# Designing a minibinder for a Natrialbaceae metal-binding protein

The target is a metal-binding protein from Natrialbaceae.

Target sequence: MRRDELINLHALLREIRGAMADRGDVHPEAFAAYDHQRTRPMHVHRAKRDHKRAVRLLLWGIVRSITVETEVPAPRQ

Starting binder: MSEEEKELKKMGEKLKGKSLDEMVEEIVDKIASIVPAIGMPPSAMSESTREILRELAREVLEEIIELMKKLQ

Folding the sequences together gives this model.
């Protein structure tokens, strides 16, 4: 798996998360680990392992959102 | 039981009766169904991208299953 392939996948999964969030299909807490780390797709100079970790954390949140139906969430105030 | 433990148990029940391969394909298919809806080209989900996604989704699901075992 090449770094540029991981960067492309990283960017794709960020768009997928955004689309799911727009539809209300996201558990926001499921992405806390992703949001805590610093690597973003535009950081093309960062190591392959950094992008792989970011991709896995995005997938973690997406998988949790797909496999557990979102209940009507209480608004975060 | 913590909220994380409750969520893991719900996930385990929804995954019950499915093979790992079936769960991986459901995730990949869900992601693939969103790609055209957000105006991205079909090349965003190339065959090589799907293979990478399957491999990583399998790793994530295996981690979830291991976490569920710790709840026993």
């Amino acid at each position: 798996m090449r770094r540029d392939e991981l960067i492309n996948l990283h960017a794709l999964l960020r768009e997928i998360r955004g689309a799911m969030a727009d539809r209300g299909d996201v558990h926001p807490e499921a992405f806390a680990a992703y949001d805590h780390q610093r690597t973003r797709p535009m950081h093309v100079h960062r190591a392959k392992r950094d992008h792989k970790r970011a991709v896995r954390l995005l997938l973690w949140g997406i998988v949790r959102s797909i496999t557990v139906e979102t209940e009507v969430p209480a608004p975060r105030q | 039981m913590s909220e994380e433990e409750k969520e893991l148990k719900k996930m385990g029940e929804k995954l019950k009766g499915k093979s790992l391969d079936e769960m991986v394909e459901e995730i990949v298919d869900k992601i693939a169904s969103i790609v055209p809806a957000i105006g991205m080209p079909p090349s965003a989900m190339s065959e090589s991208t799907r293979e990478i996604l399957r491999e990583l989704a399998r790793e994530v699901l295996e981690e979830i299953i291991e976490l569920m075992k710790k709840l026993q």

All structures and binding outcomes here are computed predictions, not measurements.

## Design 1

Do the binder substitutions isoleucine 52 to leucine, leucine 53 to phenylalanine and glutamate 59 to tryptophan strengthen or weaken the modelled complex?

Result: They weaken it greatly, and no reliable pose emerges. In the starting binder, Ile52 touches target Met1, Glu5 and Leu9, Leu53 touches target Leu59, and Glu59 pairs with target Arg56. Tryptophan cannot form that salt bridge, though any of the substitutions could be responsible.

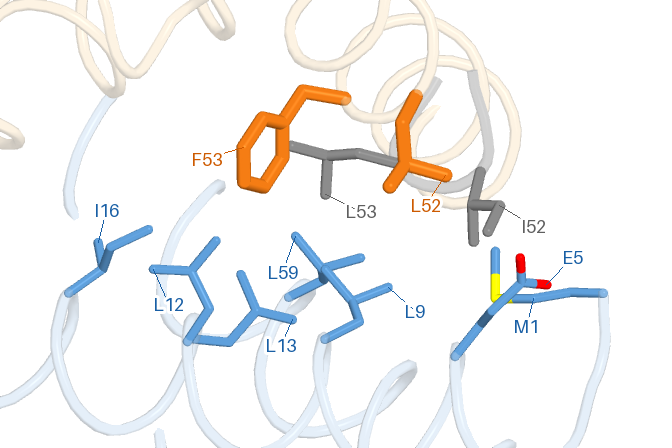
Leucine 53 to phenylalanine and isoleucine 52 to leucine near target Leu9 and Leu59, with old side chains gray, new ones orange and target residues blue. The close-ups each come from a single predicted structure, whose polar contacts are dashed; only those that persist from model to model count as bonds in the text.

## Design 2

Would isoleucine 27 to arginine, methionine 40 to phenylalanine and methionine 45 to tryptophan help or hurt the predicted interaction?

Result: Hurt. Arg27 adds a hydrogen bond to target Thr67, and both aromatic loop residues keep contact with target Leu12. Binder Leu56 loses target Met1, but the contacts offer no clear explanation.

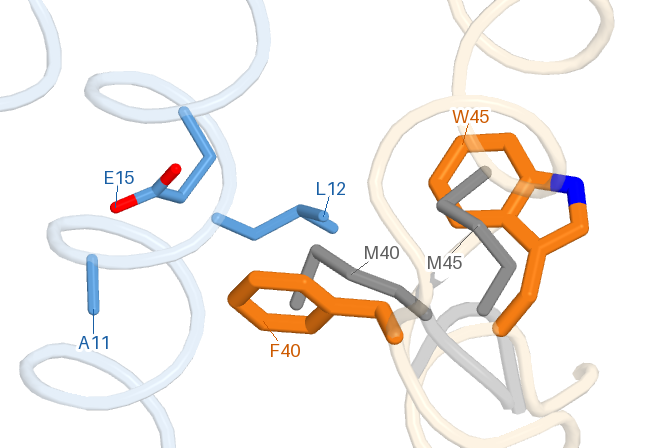
Methionine 40 to phenylalanine and methionine 45 to tryptophan beside target Ala11, Leu12 and Glu15.

## Design 3

Do glutamate 7 to aspartate, isoleucine 27 to threonine and methionine 40 to glycine bring stronger predicted binding?

Result: No; it roughly matches the starting binder, which remains the current lead. Asp7 preserves the salt bridge to target Arg64, and Thr27 still meets target Val63. Gly40, lacking a side chain, gives up target Leu12 and Glu15.

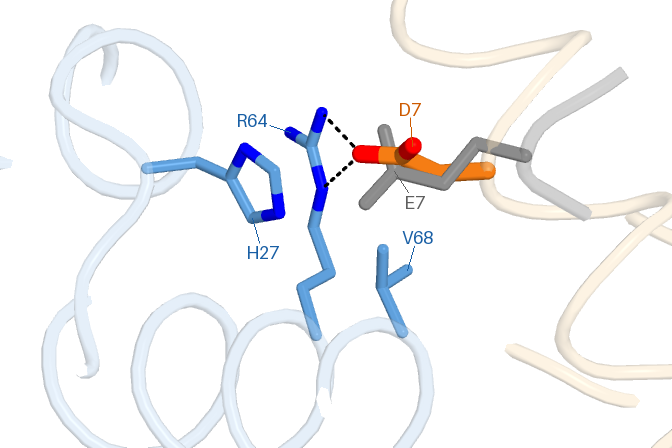
Glutamate 7 to aspartate with target His27, Arg64 and Val68.

## Design 4

With only glutamate 7 to aspartate and isoleucine 27 to threonine, how does the binder compare with the current lead?

Result: It is predicted to bind better and becomes the current lead. The shorter Asp7 keeps target Arg64 and adds a hydrogen bond to target His27, while Thr27 only grazes target Val63. Design 3 differs solely by Gly40, so methionine is preferable there, probably because it covers target Leu12.

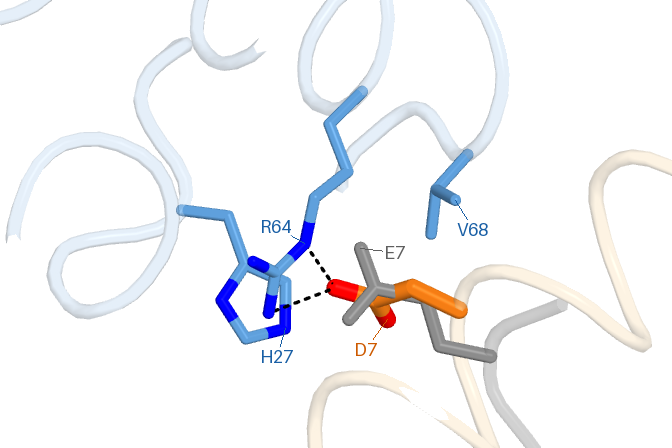
Glutamate 7 to aspartate beside target His27, Arg64 and Val68.

## Design 5

Which is expected to bind more strongly: the current lead, or a design with methionine 11 to glutamate, methionine 40 to valine and alanine 44 to tryptophan?

Result: The current lead. Glu11 loses methionine's contacts with target Arg64 and Thr67, Val40 scarcely reaches target Leu12 and Glu15, and the binder shifts. Trp44 settles against target Ala11 and Leu12, apparently without making up for the two flexible, nonpolar methionines.

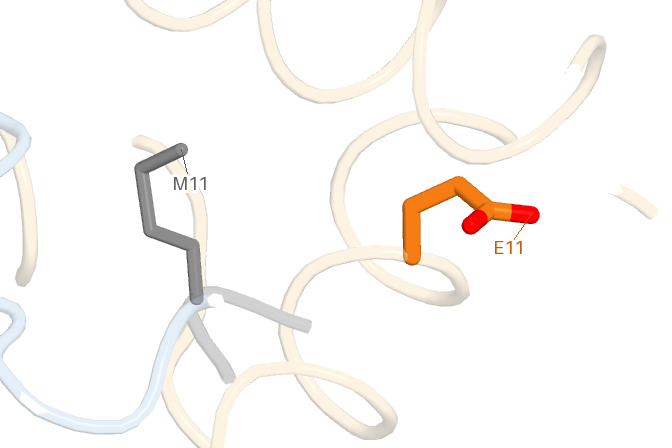
Methionine 11 to glutamate, with the old binder overlaid on the new pose and no target residue near enough to draw.

## Design 6

Is predicted binding better with lysine 10 to glutamate and isoleucine 52 to valine?

Result: No, worse. Glu10 touches target Val68 as lysine does. Val52, one carbon shorter than isoleucine, keeps target Met1 and Leu9 but loses Glu5, a possible source of the decline.

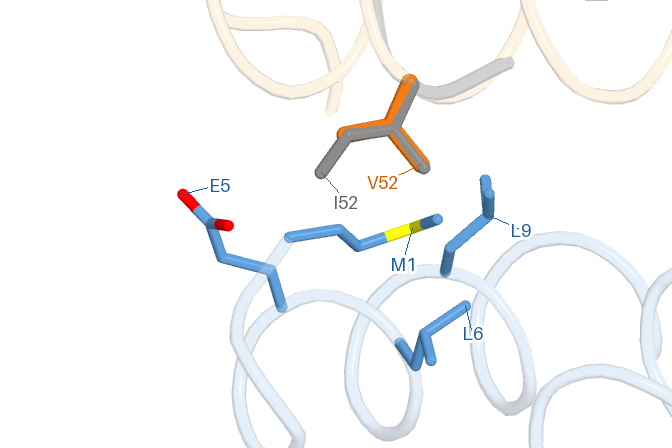
Isoleucine 52 to valine among target Met1, Glu5, Leu6 and Leu9.

## Design 7

Do leucine 53 to arginine, leucine 56 to methionine and glutamate 63 to arginine strengthen or weaken the modelled complex?

Result: They weaken it severely, leaving no trustworthy pose. In the current lead, Leu53 lies against target Leu9 and Leu59, Leu56 against target Met1, Lys52 and Val55, and Glu63 pairs with target Arg56. Placing a charge among leucines and turning an attraction into a repulsion are both plausible causes.

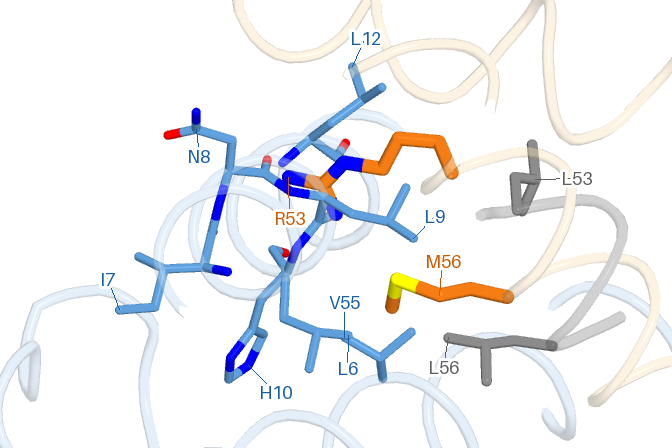
Leucine 56 to methionine and leucine 53 to arginine, overlaid on the earlier pose near target Leu6, Leu9, Leu12 and Val55.

## Design 8

Would aspartate 7 to histidine, leucine 8 to methionine and methionine 11 to tyrosine help or hurt the predicted interaction?

Result: Hurt. His7 trades the salt bridge with target Arg64 for a hydrogen bond, and residue 8 moves from target Trp60 to Arg64. These changes may outweigh Tyr11's hydrogen bond to target Thr67 and a new bridge from binder Glu4 to target Arg64.

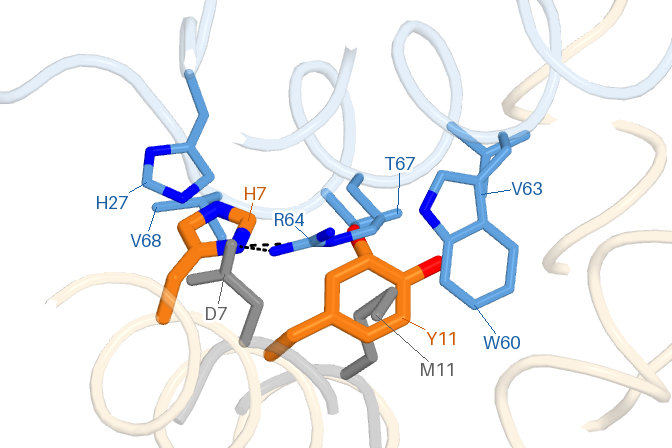
Aspartate 7 to histidine and methionine 11 to tyrosine near target His27, Arg64 and Thr67.

## Design 9

Do leucine 15 to tryptophan and valine 35 to alanine bring stronger predicted binding?

Result: No; it is about level with the current lead. Trp15 reaches target Val63 and Thr67, where leucine makes no lasting contact, while Ala35 loses a faint touch on target Leu12. The effects may cancel, or both may be small.

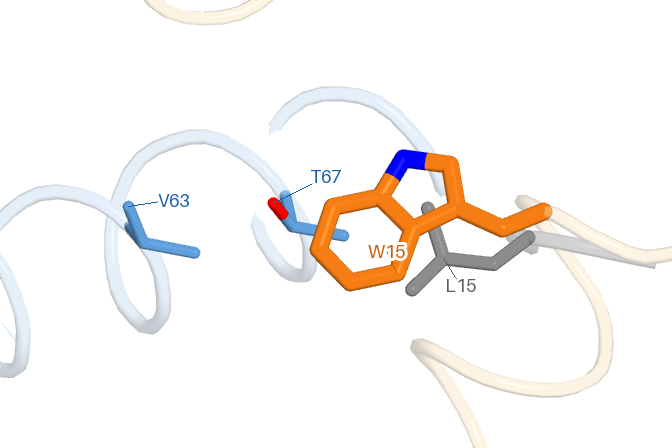
Leucine 15 to tryptophan with target Val63 and Thr67.

## Design 10

Following glutamate 4 to leucine, lysine 10 to glutamate and leucine 15 to tryptophan, how does the binder compare with the current lead?

Result: It is predicted to bind better, and all three substitutions carry forward. Leu4 offers target Trp60 a nonpolar partner in place of an acid, and Trp15 again covers target Val63 and Thr67. Glu10 hydrogen-bonds to the backbone of target Glu69, despite their like charges. Glu10 and Trp15 also appear in designs that bring no gain, so none can be credited alone.

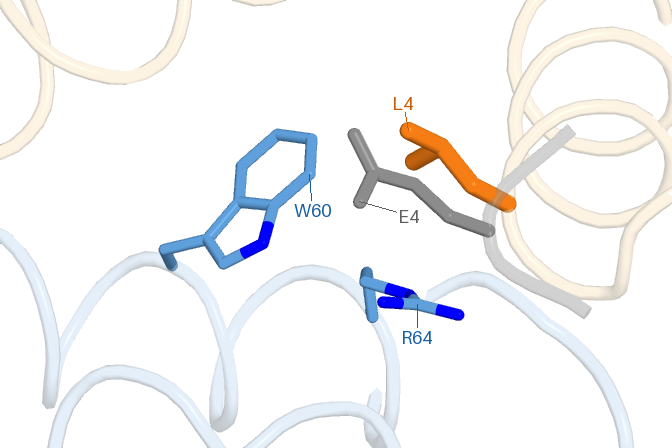
Glutamate 4 to leucine beside target Trp60 and Arg64.

## Design 11

Which is expected to bind more strongly: the current lead, or a design with methionine 23 to leucine, glutamate 47 to proline and threonine 49 to isoleucine?

Result: The new design, which becomes the current lead. Ile49, on the third helix, keeps threonine's contact with target Leu9 and also reaches Glu5, to which binder Ser48 now hydrogen-bonds. Residues 23 and 47 have no persistent target contact before or after, though proline might steady the start of that helix.

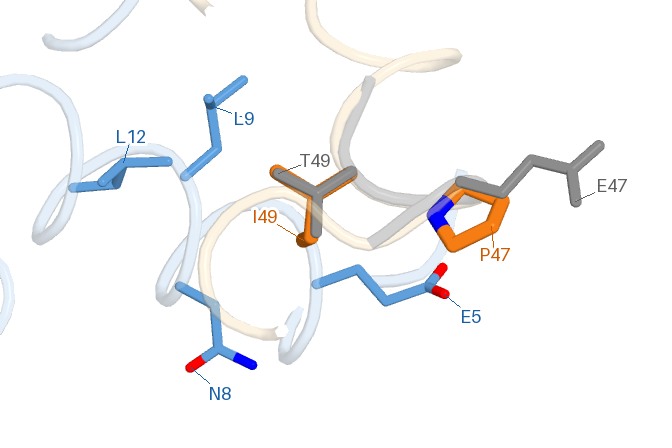
Threonine 49 to isoleucine and glutamate 47 to proline near target Glu5, Asn8, Leu9 and Leu12.

## Design 12

Is predicted binding better with isoleucine 31 to tyrosine, valine 35 to phenylalanine and leucine 56 to phenylalanine?

Result: No, far worse. Each ring reaches further: Tyr31 to target Leu59, Phe35 to target Ile16, and Phe56 to target Met1, Leu6, Leu9 and Leu59. Yet binder Met40 and Met45 lose target Leu12, and Ser48 loses its hydrogen bond. The combined bulk may push these neighbors away.

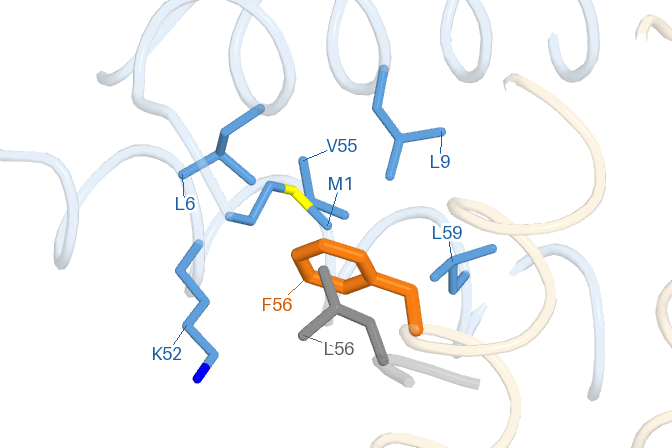
Leucine 56 to phenylalanine among target Met1, Leu6, Leu9, Lys52, Val55 and Leu59.

## Design 13

Do serine 48 to phenylalanine and isoleucine 64 to arginine strengthen or weaken the modelled complex?

Result: They weaken it sharply. Phe48 touches target Glu5 but cannot hydrogen-bond as serine does. Arg64 on the binder keeps target Trp60 but loses Val63, and binder Leu4 leaves Trp60. A charge probably suits this nonpolar patch poorly.

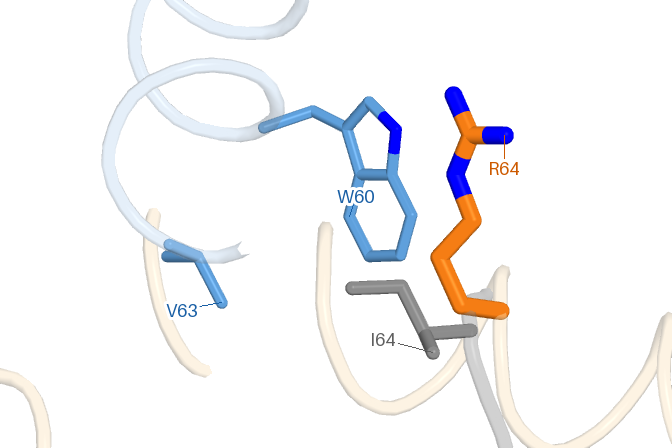
Isoleucine 64 to arginine beside target Trp60 and Val63.

## Design 14

Would isoleucine 31 to valine, isoleucine 52 to valine and valine 60 to asparagine help or hurt the predicted interaction?

Result: Hurt. Val31 only brushes target Ile62, and Asn60 gives up target Leu59 and Trp60 for hydrogen bonds to Arg56. Val52 retains isoleucine's partners this time, so thinner nonpolar packing at 31 and 60 is the more visible suspect.

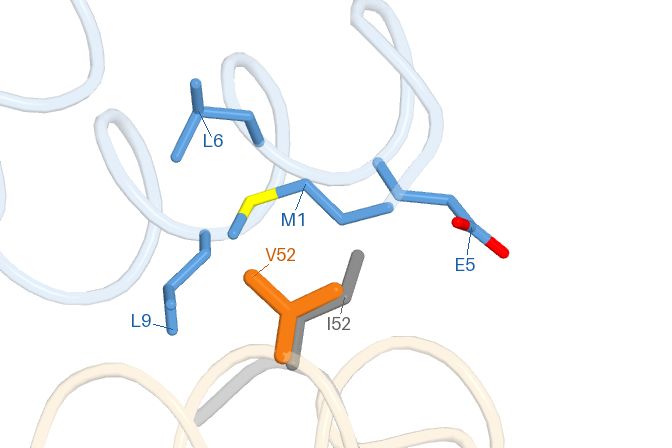
Isoleucine 52 to valine with target Met1, Glu5, Leu6 and Leu9.

## Design 15

Do glutamate 3 to glutamine, lysine 6 to alanine and leucine 53 to tyrosine bring stronger predicted binding?

Result: No; it weakens greatly. Gln3 removes a like-charge pairing with target Glu29, and residue 6 has no regular target contact either way. Tyr53 leaves target Leu59 for Leu12 and Leu13, while binder Ile31 loses target Ile62. The ring may be too large for this site.

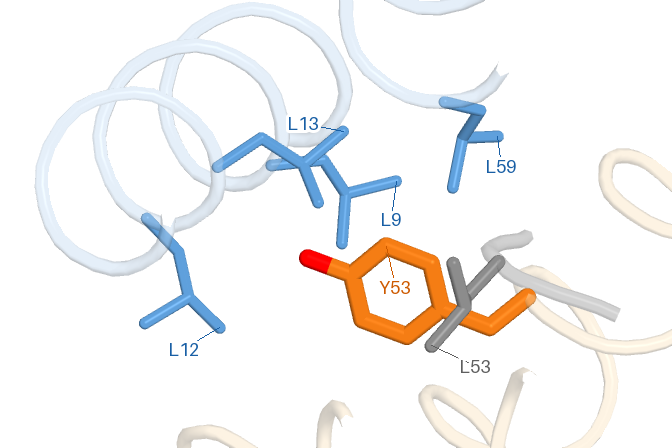
Leucine 53 to tyrosine among target Leu9, Leu12, Leu13 and Leu59.

## Design 16

Following alanine 37 to lysine, leucine 56 to phenylalanine and alanine 57 to glycine, how does the binder compare with the current lead?

Result: Predicted binding is comparable, so the lead stays. Phe56 spreads onto target Met1, Leu6 and Leu9, but residue 37 loses its backbone hydrogen bond to target Arg23, and binder Glu59 parts from target Lys52. Gly57, like alanine, just skims target Leu59. Phe56 can evidently be tolerated, so it is unlikely to explain design 12 alone.

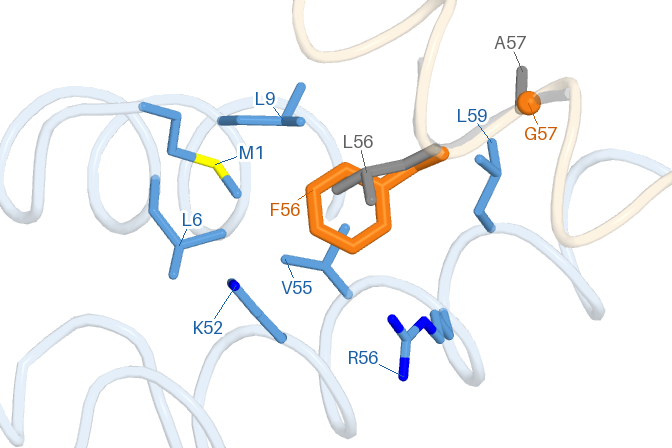
Leucine 56 to phenylalanine and alanine 57 to glycine near target Met1, Leu6, Leu9 and Leu59.

## What the target wants

Design 11, which includes the substitutions of designs 4 and 10, is best overall and is predicted to bind far better than the starting binder.

Final binder: MSELEKDLKEMGEKWKGKSLDELVEETVDKIASIVPAIGMPPSAMSPSIREILRELAREVLEEIIELMKKLQ

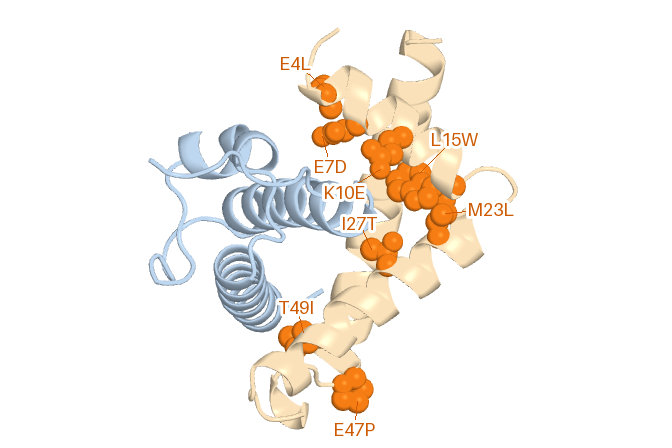
The final complex, with the target pale blue, the binder pale orange and side chains that differ from the start as orange spheres.

The predictions favor a mainly aliphatic core. Binder Ile49, Ile52 and Leu53 cover target Leu9; Ile31 meets target Ile62; and Val35, Met40 and Met45 cover target Leu12. Binder Leu4, Val60, Ile64 and Leu67 surround target Trp60, while Met11 and Trp15 rest on target Thr67.

Around this core, they favor acids facing the target's basic residues: binder Asp7 for target Arg64, and binder Glu59 and Glu63 for target Arg56. A small hydrogen-bonding side chain at 48 suits target Glu5.

They disfavor replacing Leu53 with a ring or a charge, shortening Ile52 or Met40, putting polar residues at 60 or 64, and adding several aromatics to the core together. Only the removal of Met40's side chain is isolated; the other cautions are inferred from combined substitutions.